Minibinder design against an Amycolatopsis STAS domain protein

The target was a STAS domain-containing protein from Amycolatopsis, and the sequence used may represent just one of its domains.

Target sequence: MSTTTEPHDRGSRPAEFEAAGEVVRVRAPGDHLDARTAGQLVAPVAAAPPGATVVVDLSAVTHLSLEAAGTLMTLTRHCQAEGRTLRVAASDSARRKLALLGLDAVLPLQPPD

Starting design, a 79-residue minibinder: MSAEEEVRRAIRQILREADSPDDFARRLRRYLRRRLRARPGSFDLLEILFGLEPEYYKRFGPPPHEYREAMDEVFDELD

Backbone model:
Amino acid sequence: MSTTTEPHDRGSRPAEFEAAGEVVRVRAPGDHLDARTAGQLVAPVAAAPPGATVVVDLSAVTHLSLEAAGTLMTLTRHCQAEGRTLRVAASDSARRKLALLGLDAVLPLQPPD
Amino acid sequence: MSAEEEVRRAIRQILREADSPDDFARRLRRYLRRRLRARPGSFDLLEILFGLEPEYYKRFGPPPHEYREAMDEVFDELD
């Protein structure tokens, strides 16, 4: 009976997900986060591997619109429903604005870094 | 009455009393500055503001002042 050996499967998950504590960073595209640019975060967050922690990196954001805050809430709710861990790394100014909106208790905020 | 209902009613009243979009923004900023100082972060302010968008347009009409951009300016000036 002949032995069949499969070659390396390039469709498999990339090896970088084997590191201790898989983390995927999704960086905001600039220093302003509005409805359009917050919408650009949706696909990368959704594409993160199951079980990975996704960090939405807003550390460079100095201006955050109300609609962008709503998008962050939507992303958070979707990740919670899918069992995906989401963190939001935000500057002091962005965290202050989110706190004024009442969102600091429900968004998974962390300082930059 | 919940804090969310209290704040929503207060903002709706400000909308009814305001003479113009600029007057509404000015009155709203003054109210929020006082209210959030007293008890910050106890209600979903974003939901309240977006929920009032139809009443804003009924009162002041559509363009040139989009409601959500006006509210961004209010929040940009709270600090």

The site was a largely helical surface where the target's L66, A69, L100 and L101 offered nonpolar contacts, flanked by its charged E67 and K97. The starting binder met it mainly with helices 3 and 5. All structures and outcomes here were computed, not measured, and remain unverified predictions. Each mutant was made from, and compared with, the working design, meaning the best one up to that point.

1. F43Q/L46A was predicted to bind more weakly than the starting design. Both positions lay in binder helix 3, where F43 had only grazed the target's L101 and G102, while L46 had rested against its L66 and A69. The mutant could not be placed reliably on the target, so its contacts were unknown. Shortening a leucine on a nonpolar patch plausibly cost some burial, although the polar glutamine may also have contributed.

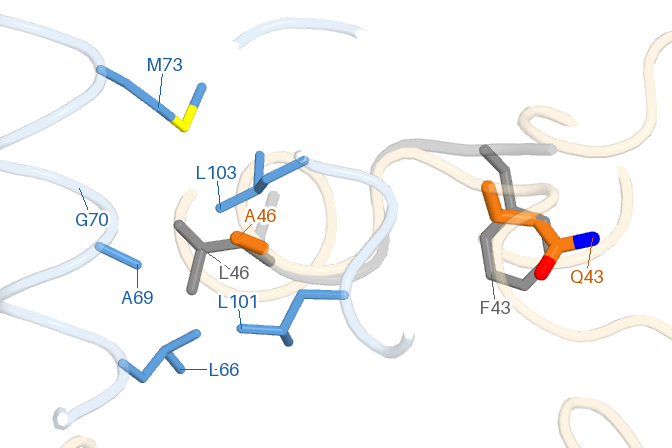
L46A and F43Q near target L66, A69, L101 and L103, with old side chains in gray, new ones in orange and target residues in blue. Dashes in these pictures mark polar contacts in a single prediction; a bond that most other predictions lack is treated as absent in the text.

2. For L36R/L78N, the prediction was much weaker binding. L36, in binder helix 2, had leaned on the target's L100, whereas L78 in helix 5 had made no lasting contact with the target. Again no trustworthy pose emerged. Both mutations replaced a leucine with a polar residue, which could have disturbed either the interface or the binder's own packing. The starting design remained the working design.

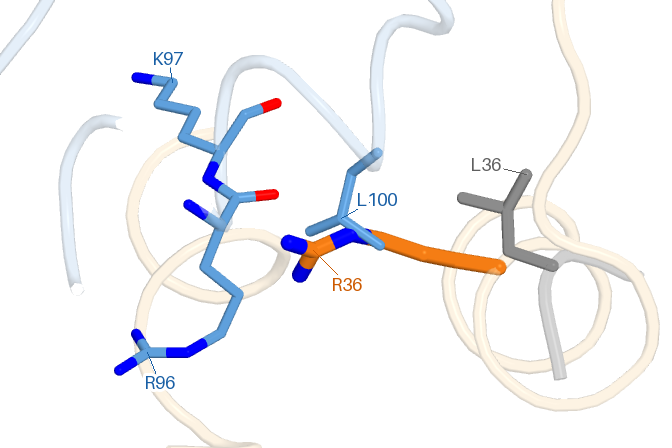
L36R overlaid on the earlier design's pose, near target R96, K97 and L100.

3. R68F/D79A was predicted to bind much more tightly and became the working design. In binder helix 5, R68 had formed a salt bridge with the target's E67; phenylalanine gave that up but still lay against the glutamate. At the binder's C-terminus, D79 had brushed target L100, and the alanine instead settled against target K97. Binder D72 also gained a salt bridge to K97. Removing a carboxylate from beside a leucine may have helped, as may the ring's broad nonpolar surface, but the two effects were not separated.

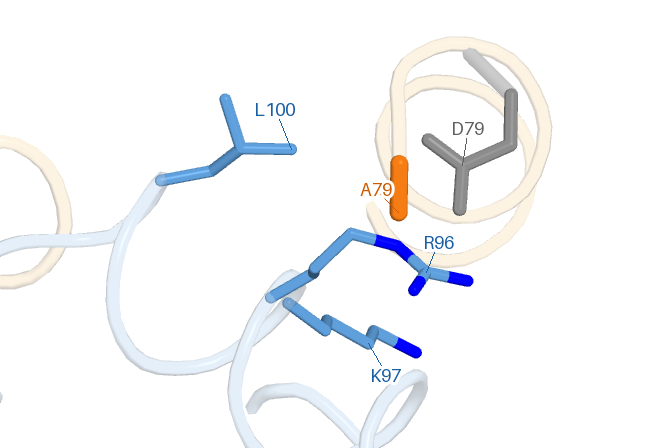
D79A beside target R96, K97 and L100.

4. F43L/F50L was predicted to bind more tightly, and both helix 3 mutations were carried forward. Where F43 had skimmed the target's L101 and G102, L43 nestled among its M73, G102, L103 and V106. F50 had been touching target E67, and L50 reached target L66 as well. The surrounding contacts shifted too: binder E47 met target M73 and formed a salt bridge with R77, and binder G41 made a backbone hydrogen bond to target L100. In exchange, binder L45 lost its backbone bond and packing with target L101, and binder L46 left target L103. The smaller, more flexible leucines may have let the helix seat better than the rings had.

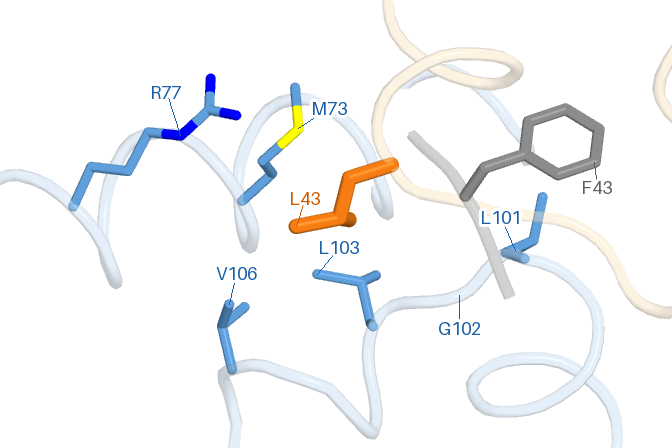
F43L among target M73, G102, L103 and V106, with the old binder overlaid on the new pose.

5. S42G/Y57A was predicted to bind much more weakly. Binder S42, in the loop before helix 3, had lightly touched the target's L101 and G102, and glycine made no stable contact. Position 57, in binder helix 4, had none before or after. The binder's backbone bonding moved from G41 with target L100 to L45 and L46 with target L101, and binder L43 left target M73 and G102. The mutated residues' own contacts explained little; losing the tyrosine may have weakened the binder's fold.

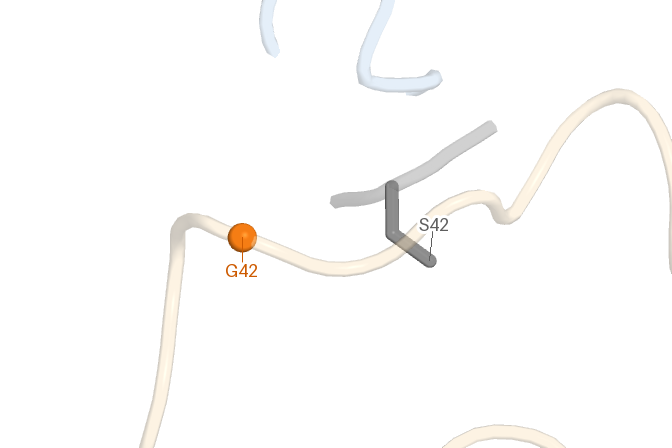
S42G, with the old binder overlaid on the new pose and no target residue near enough to draw.

6. With L36Y/L46F, predicted binding was also far weaker. Binder L36 had by now only a marginal contact with target L100, whereas tyrosine lay against it and hydrogen-bonded to its backbone. F46 kept the leucine's contacts with target L66 and A69, extended to G70, M73 and L103, and made a backbone bond to L101. However, binder G41 lost its bond to target L100, and binder L43 came away from target M73 and G102. The larger side chains may have won their contacts at the expense of the overall fit.

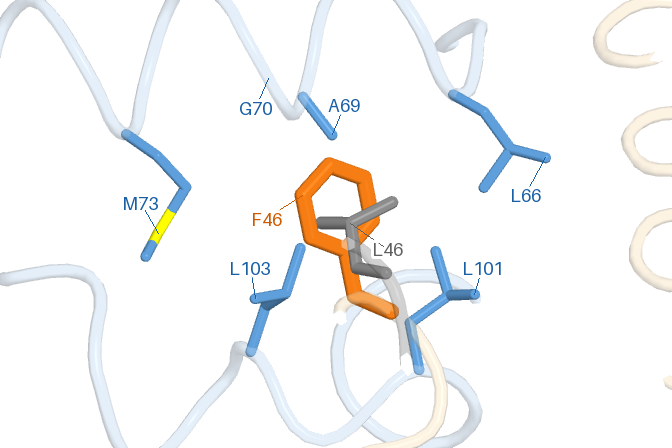
L46F against target L66, A69, G70, M73, L101 and L103.

7. F68P/D76T was predicted to bind far more weakly than the working design. In binder helix 5, proline still touched the target's E67, as F68 had. D76 had hydrogen-bonded to target H63 and formed a salt bridge with K97, and threonine did neither. Binder G41 and L43 also lost contacts. Either mutation was a plausible cause, since proline lacks the backbone NH that helices use and threonine is too short and uncharged to stand in well for an aspartate.

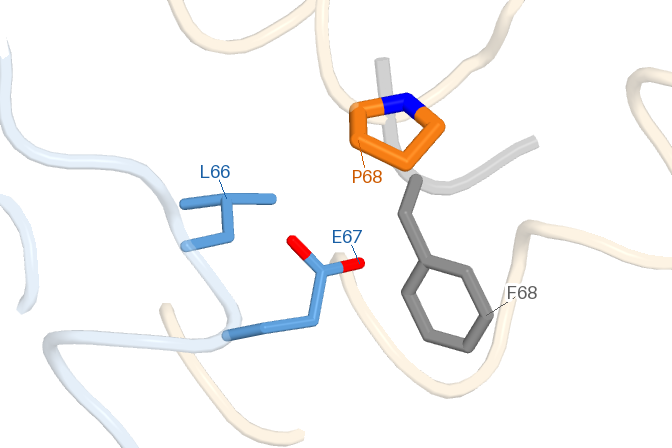
F68P next to target L66 and E67.

8. R9A/L36Y gave a large drop in predicted binding. Position 9, in binder helix 1, had no persistent target contact as either residue. Y36 again pressed on target L100 more fully than leucine had, and binder S42 gained a hydrogen bond to target D104, but the G41 backbone bond and L43's contacts with target M73 and G102 disappeared. Its appearance in two weaker mutants cast suspicion on L36Y, though it was never tested alone.

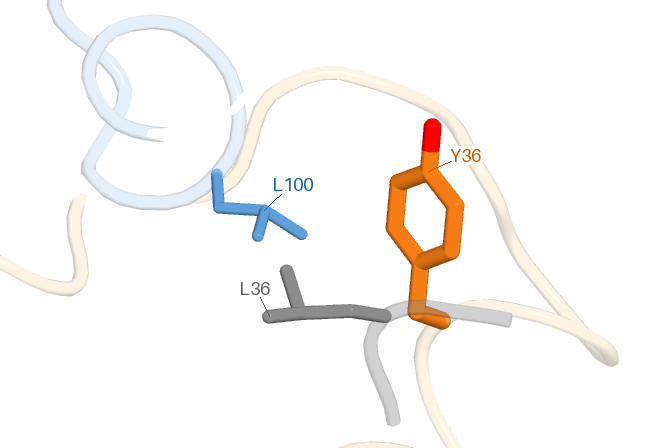
L36Y beside target L100, with the old binder overlaid on the new pose.

9. L46F/G51S was predicted to bind much more weakly. The phenylalanine spread from the leucine's patch on target L66 and A69 to G70, M73, L101 and L103, while binder loop position 51 stayed clear of the target. Binder L43 lost target G102 and L103, and the G41 bond was gone. Together with mutant 6, this suggested that a ring at 46 competed with L43 for the same surface, although replacing a loop glycine could have added strain.

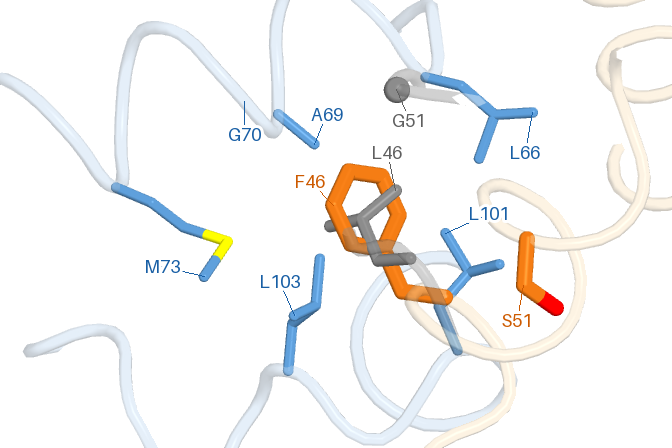
L46F and G51S, with target L66, A69, G70, M73, L101 and L103.

10. S42G/F75L left predicted binding essentially unchanged and was not carried forward. G42 again lost the serine's faint contacts. In binder helix 5, F75 had covered the target's L66, L100 and L101; leucine kept L100 and L101 and traded L66 for K97, so a smaller hydrophobe seemed adequate here. The result made Y57A the likelier problem in mutant 5. Notably, this mutant also lost the G41 bond and L43's contacts with target M73 and G102, while binder L45 regained target L101. Those losses alone therefore could not account for the weaker mutants.

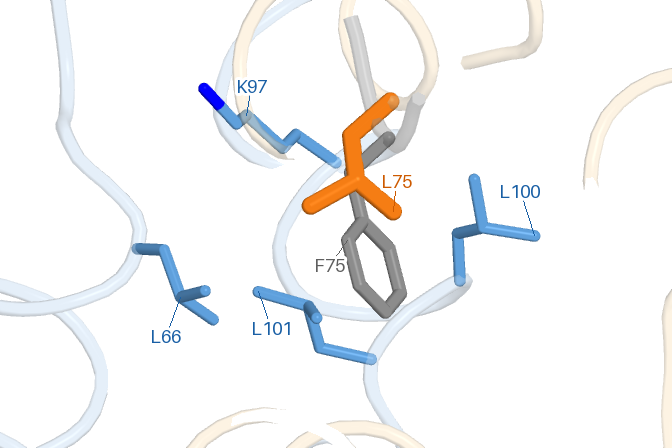
F75L among target L66, K97, L100 and L101.

11. L43H/F68Y was predicted to bind far more weakly. Binder L43 had filled the patch formed by target M73, G102, L103 and V106, but histidine only skirted it and no longer reached M73. Y68 kept the contact with target E67. Elsewhere, binder L50 lost target L66, and binder D72 lost a hydrogen bond to target H63. A polar ring in a nonpolar pocket was the more obvious mismatch, though the tyrosine's hydroxyl could not be ruled out.

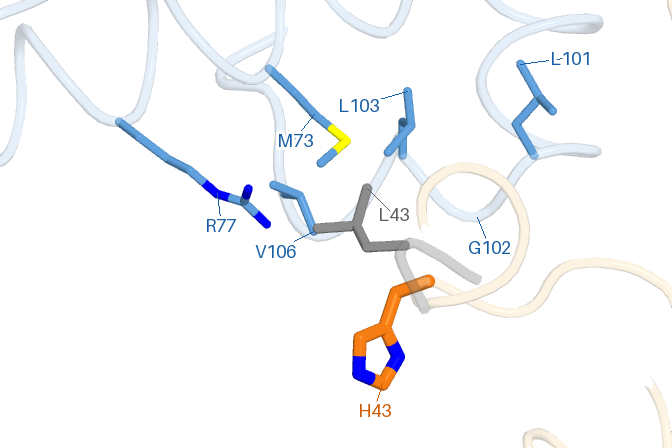
L43H near target M73, G102, L103 and V106.

12. For E47Y/D76N, binding was again predicted to be much weaker. Binder E47 had lain along target M73 and paired with R77, while binder D76 had engaged target H63 and K97. The mutant's position on the target was too uncertain to assign contacts. Each mutation removed a negative charge opposite a basic residue, so the loss of salt bridges on both binding helices was a reasonable explanation.

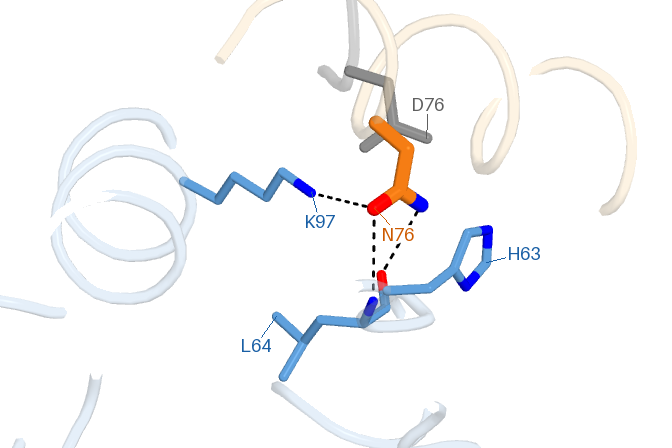
D76N near target H63, L64 and K97.

13. G41K/F68H was predicted to bind much more weakly. The binder's loop glycine had made the backbone bond to target L100, and lysine held no contact. H68 stayed against target E67 and added a hydrogen bond to it, while binder L43 withdrew from target M73, G102 and L103. Glycine may have allowed a loop shape that lysine disfavored. Alternatively, the exposed hydrogen bond may have been worth less than phenylalanine's nonpolar surface.

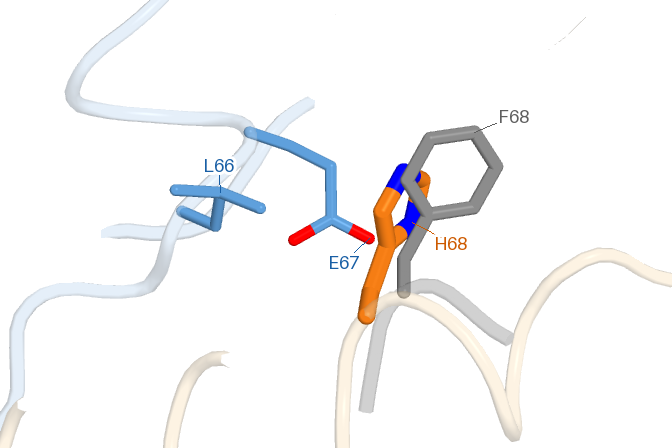
F68H next to target L66 and E67.

14. F75W/A79S showed a large loss of predicted binding. Tryptophan kept binder F75's contacts with target L66 and L101, left L100, and reached L64, S65, K97 and L98, hydrogen-bonding to the K97 backbone. S79 touched target K97 just as alanine had. On the other binding helix, L43 lost target G102 and L103, and E47 lost target M73. The bulky indole may have shifted the binder, although the serine's share was unknown.

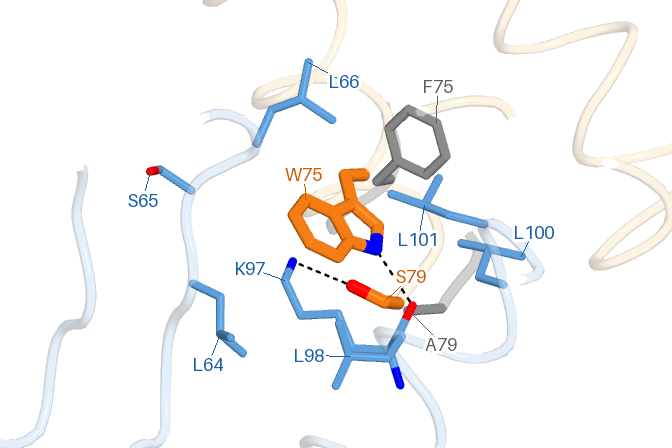
F75W and A79S near target L64, L66, K97, L98, L100 and L101.

15. L36R/E47D was predicted to bind far more weakly. Binder R36 lay against target L100, which leucine had scarcely reached. D47 kept the glutamate's charge but held neither target M73 nor R77, suggesting that a side chain one carbon shorter could not span the gap. Binder G41 and L43 lost contacts as well. L36R had also featured in the weaker mutant 2, so the outcome could not be assigned to the aspartate alone.

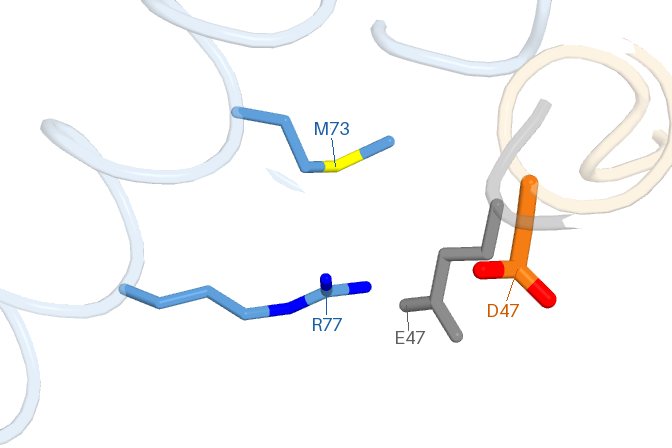
E47D facing target M73 and R77.

16. L43S/F75L was predicted to bind more weakly. Serine only brushed the target's L101, G102, L103 and V106, leaving the pocket of binder L43 largely empty. L75 again exchanged target L66 for K97 while keeping L100 and L101. Binder E47 lost target M73, and binder D72 and D76 lost their hydrogen bonds to target H63. Since F75L had been tolerated in mutant 10, the small polar residue at 43 was the more probable cause.

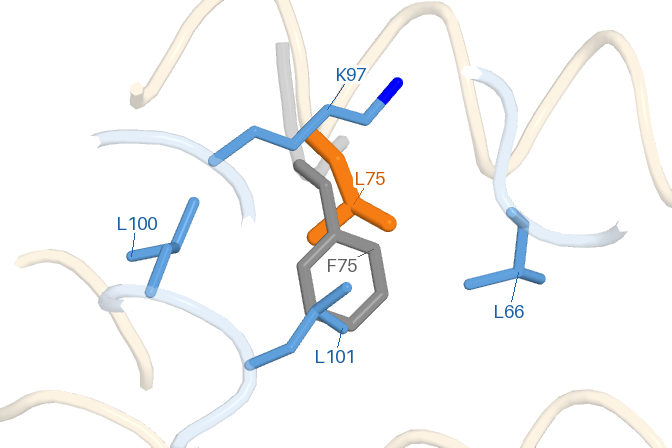
F75L beside target L66, K97, L100 and L101.

17. E47A/L50N was predicted to bind much more weakly. Binder E47 had engaged target M73 and R77, and binder L50 had covered target L66 and E67; neither replacement kept a stable contact. The G41 bond and L43's contacts with target M73 and G102 were lost too. Removing both a salt bridge and a nonpolar contact probably left helix 3 poorly anchored.

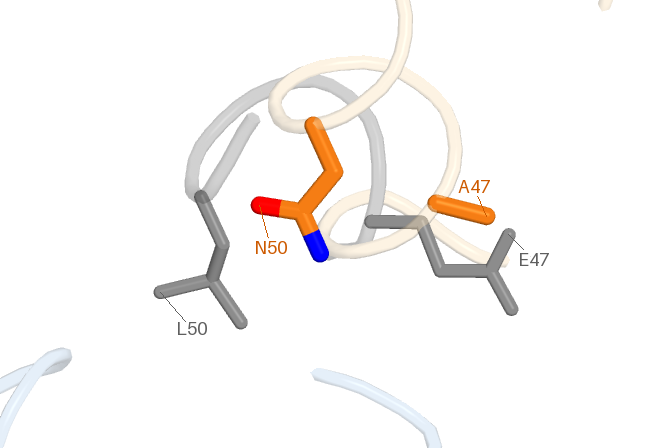
L50N and E47A, with the old binder overlaid on the new pose and no target residue within drawing range.

The best design overall was mutant 4, carrying F43L/F50L/R68F/D79A. It was predicted to bind much more tightly than the starting design, with a confidently modelled interface.

Final sequence: MSAEEEVRRAIRQILREADSPDDFARRLRRYLRRRLRARPGSLDLLEILLGLEPEYYKRFGPPPHEYFEAMDEVFDELA

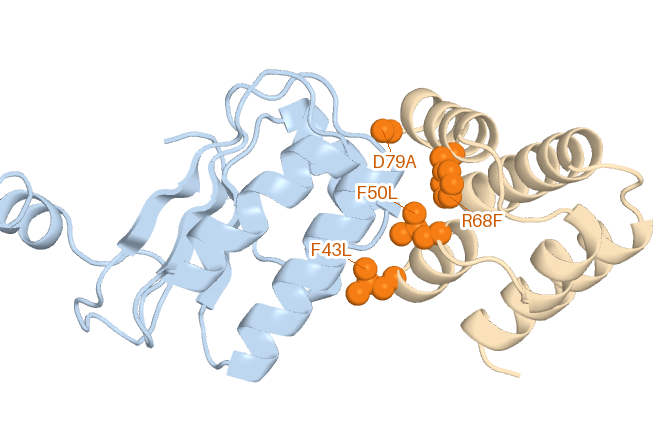
The whole final complex, with the target in pale blue, the binder in pale orange and side chains that differ from the start as orange spheres.

The predictions favored moderately sized hydrophobes on the target's nonpolar surface, with acidic residues at its edges, although mutations always came in pairs and single-position preferences remained inferences. On binder helix 3, they favored L43 in the target's M73, G102, L103 and V106 pocket, L46 on its L66 and A69, L50 on its L66 and E67, and a full-length glutamate at 47 to reach its R77. On helix 5, they favored F68 against target E67, phenylalanine or leucine at 75 over target L100 and L101, and aspartates at 72 and 76 facing target H63 and K97. A small nonpolar residue suited binder position 79, and glycine suited the loop at 41.

The predictions disfavored mutants with polar residues at binder positions 43 or 50, alanine or phenylalanine at 46, tryptophan at 75, arginine or tyrosine at 36, or proline, tyrosine or histidine at 68. They also disfavored those that removed the acids at 47 and 76 or shortened the one at 47. Extra contacts from a larger side chain were no guide to tighter predicted binding; a fit that kept both helices seated appeared to matter more.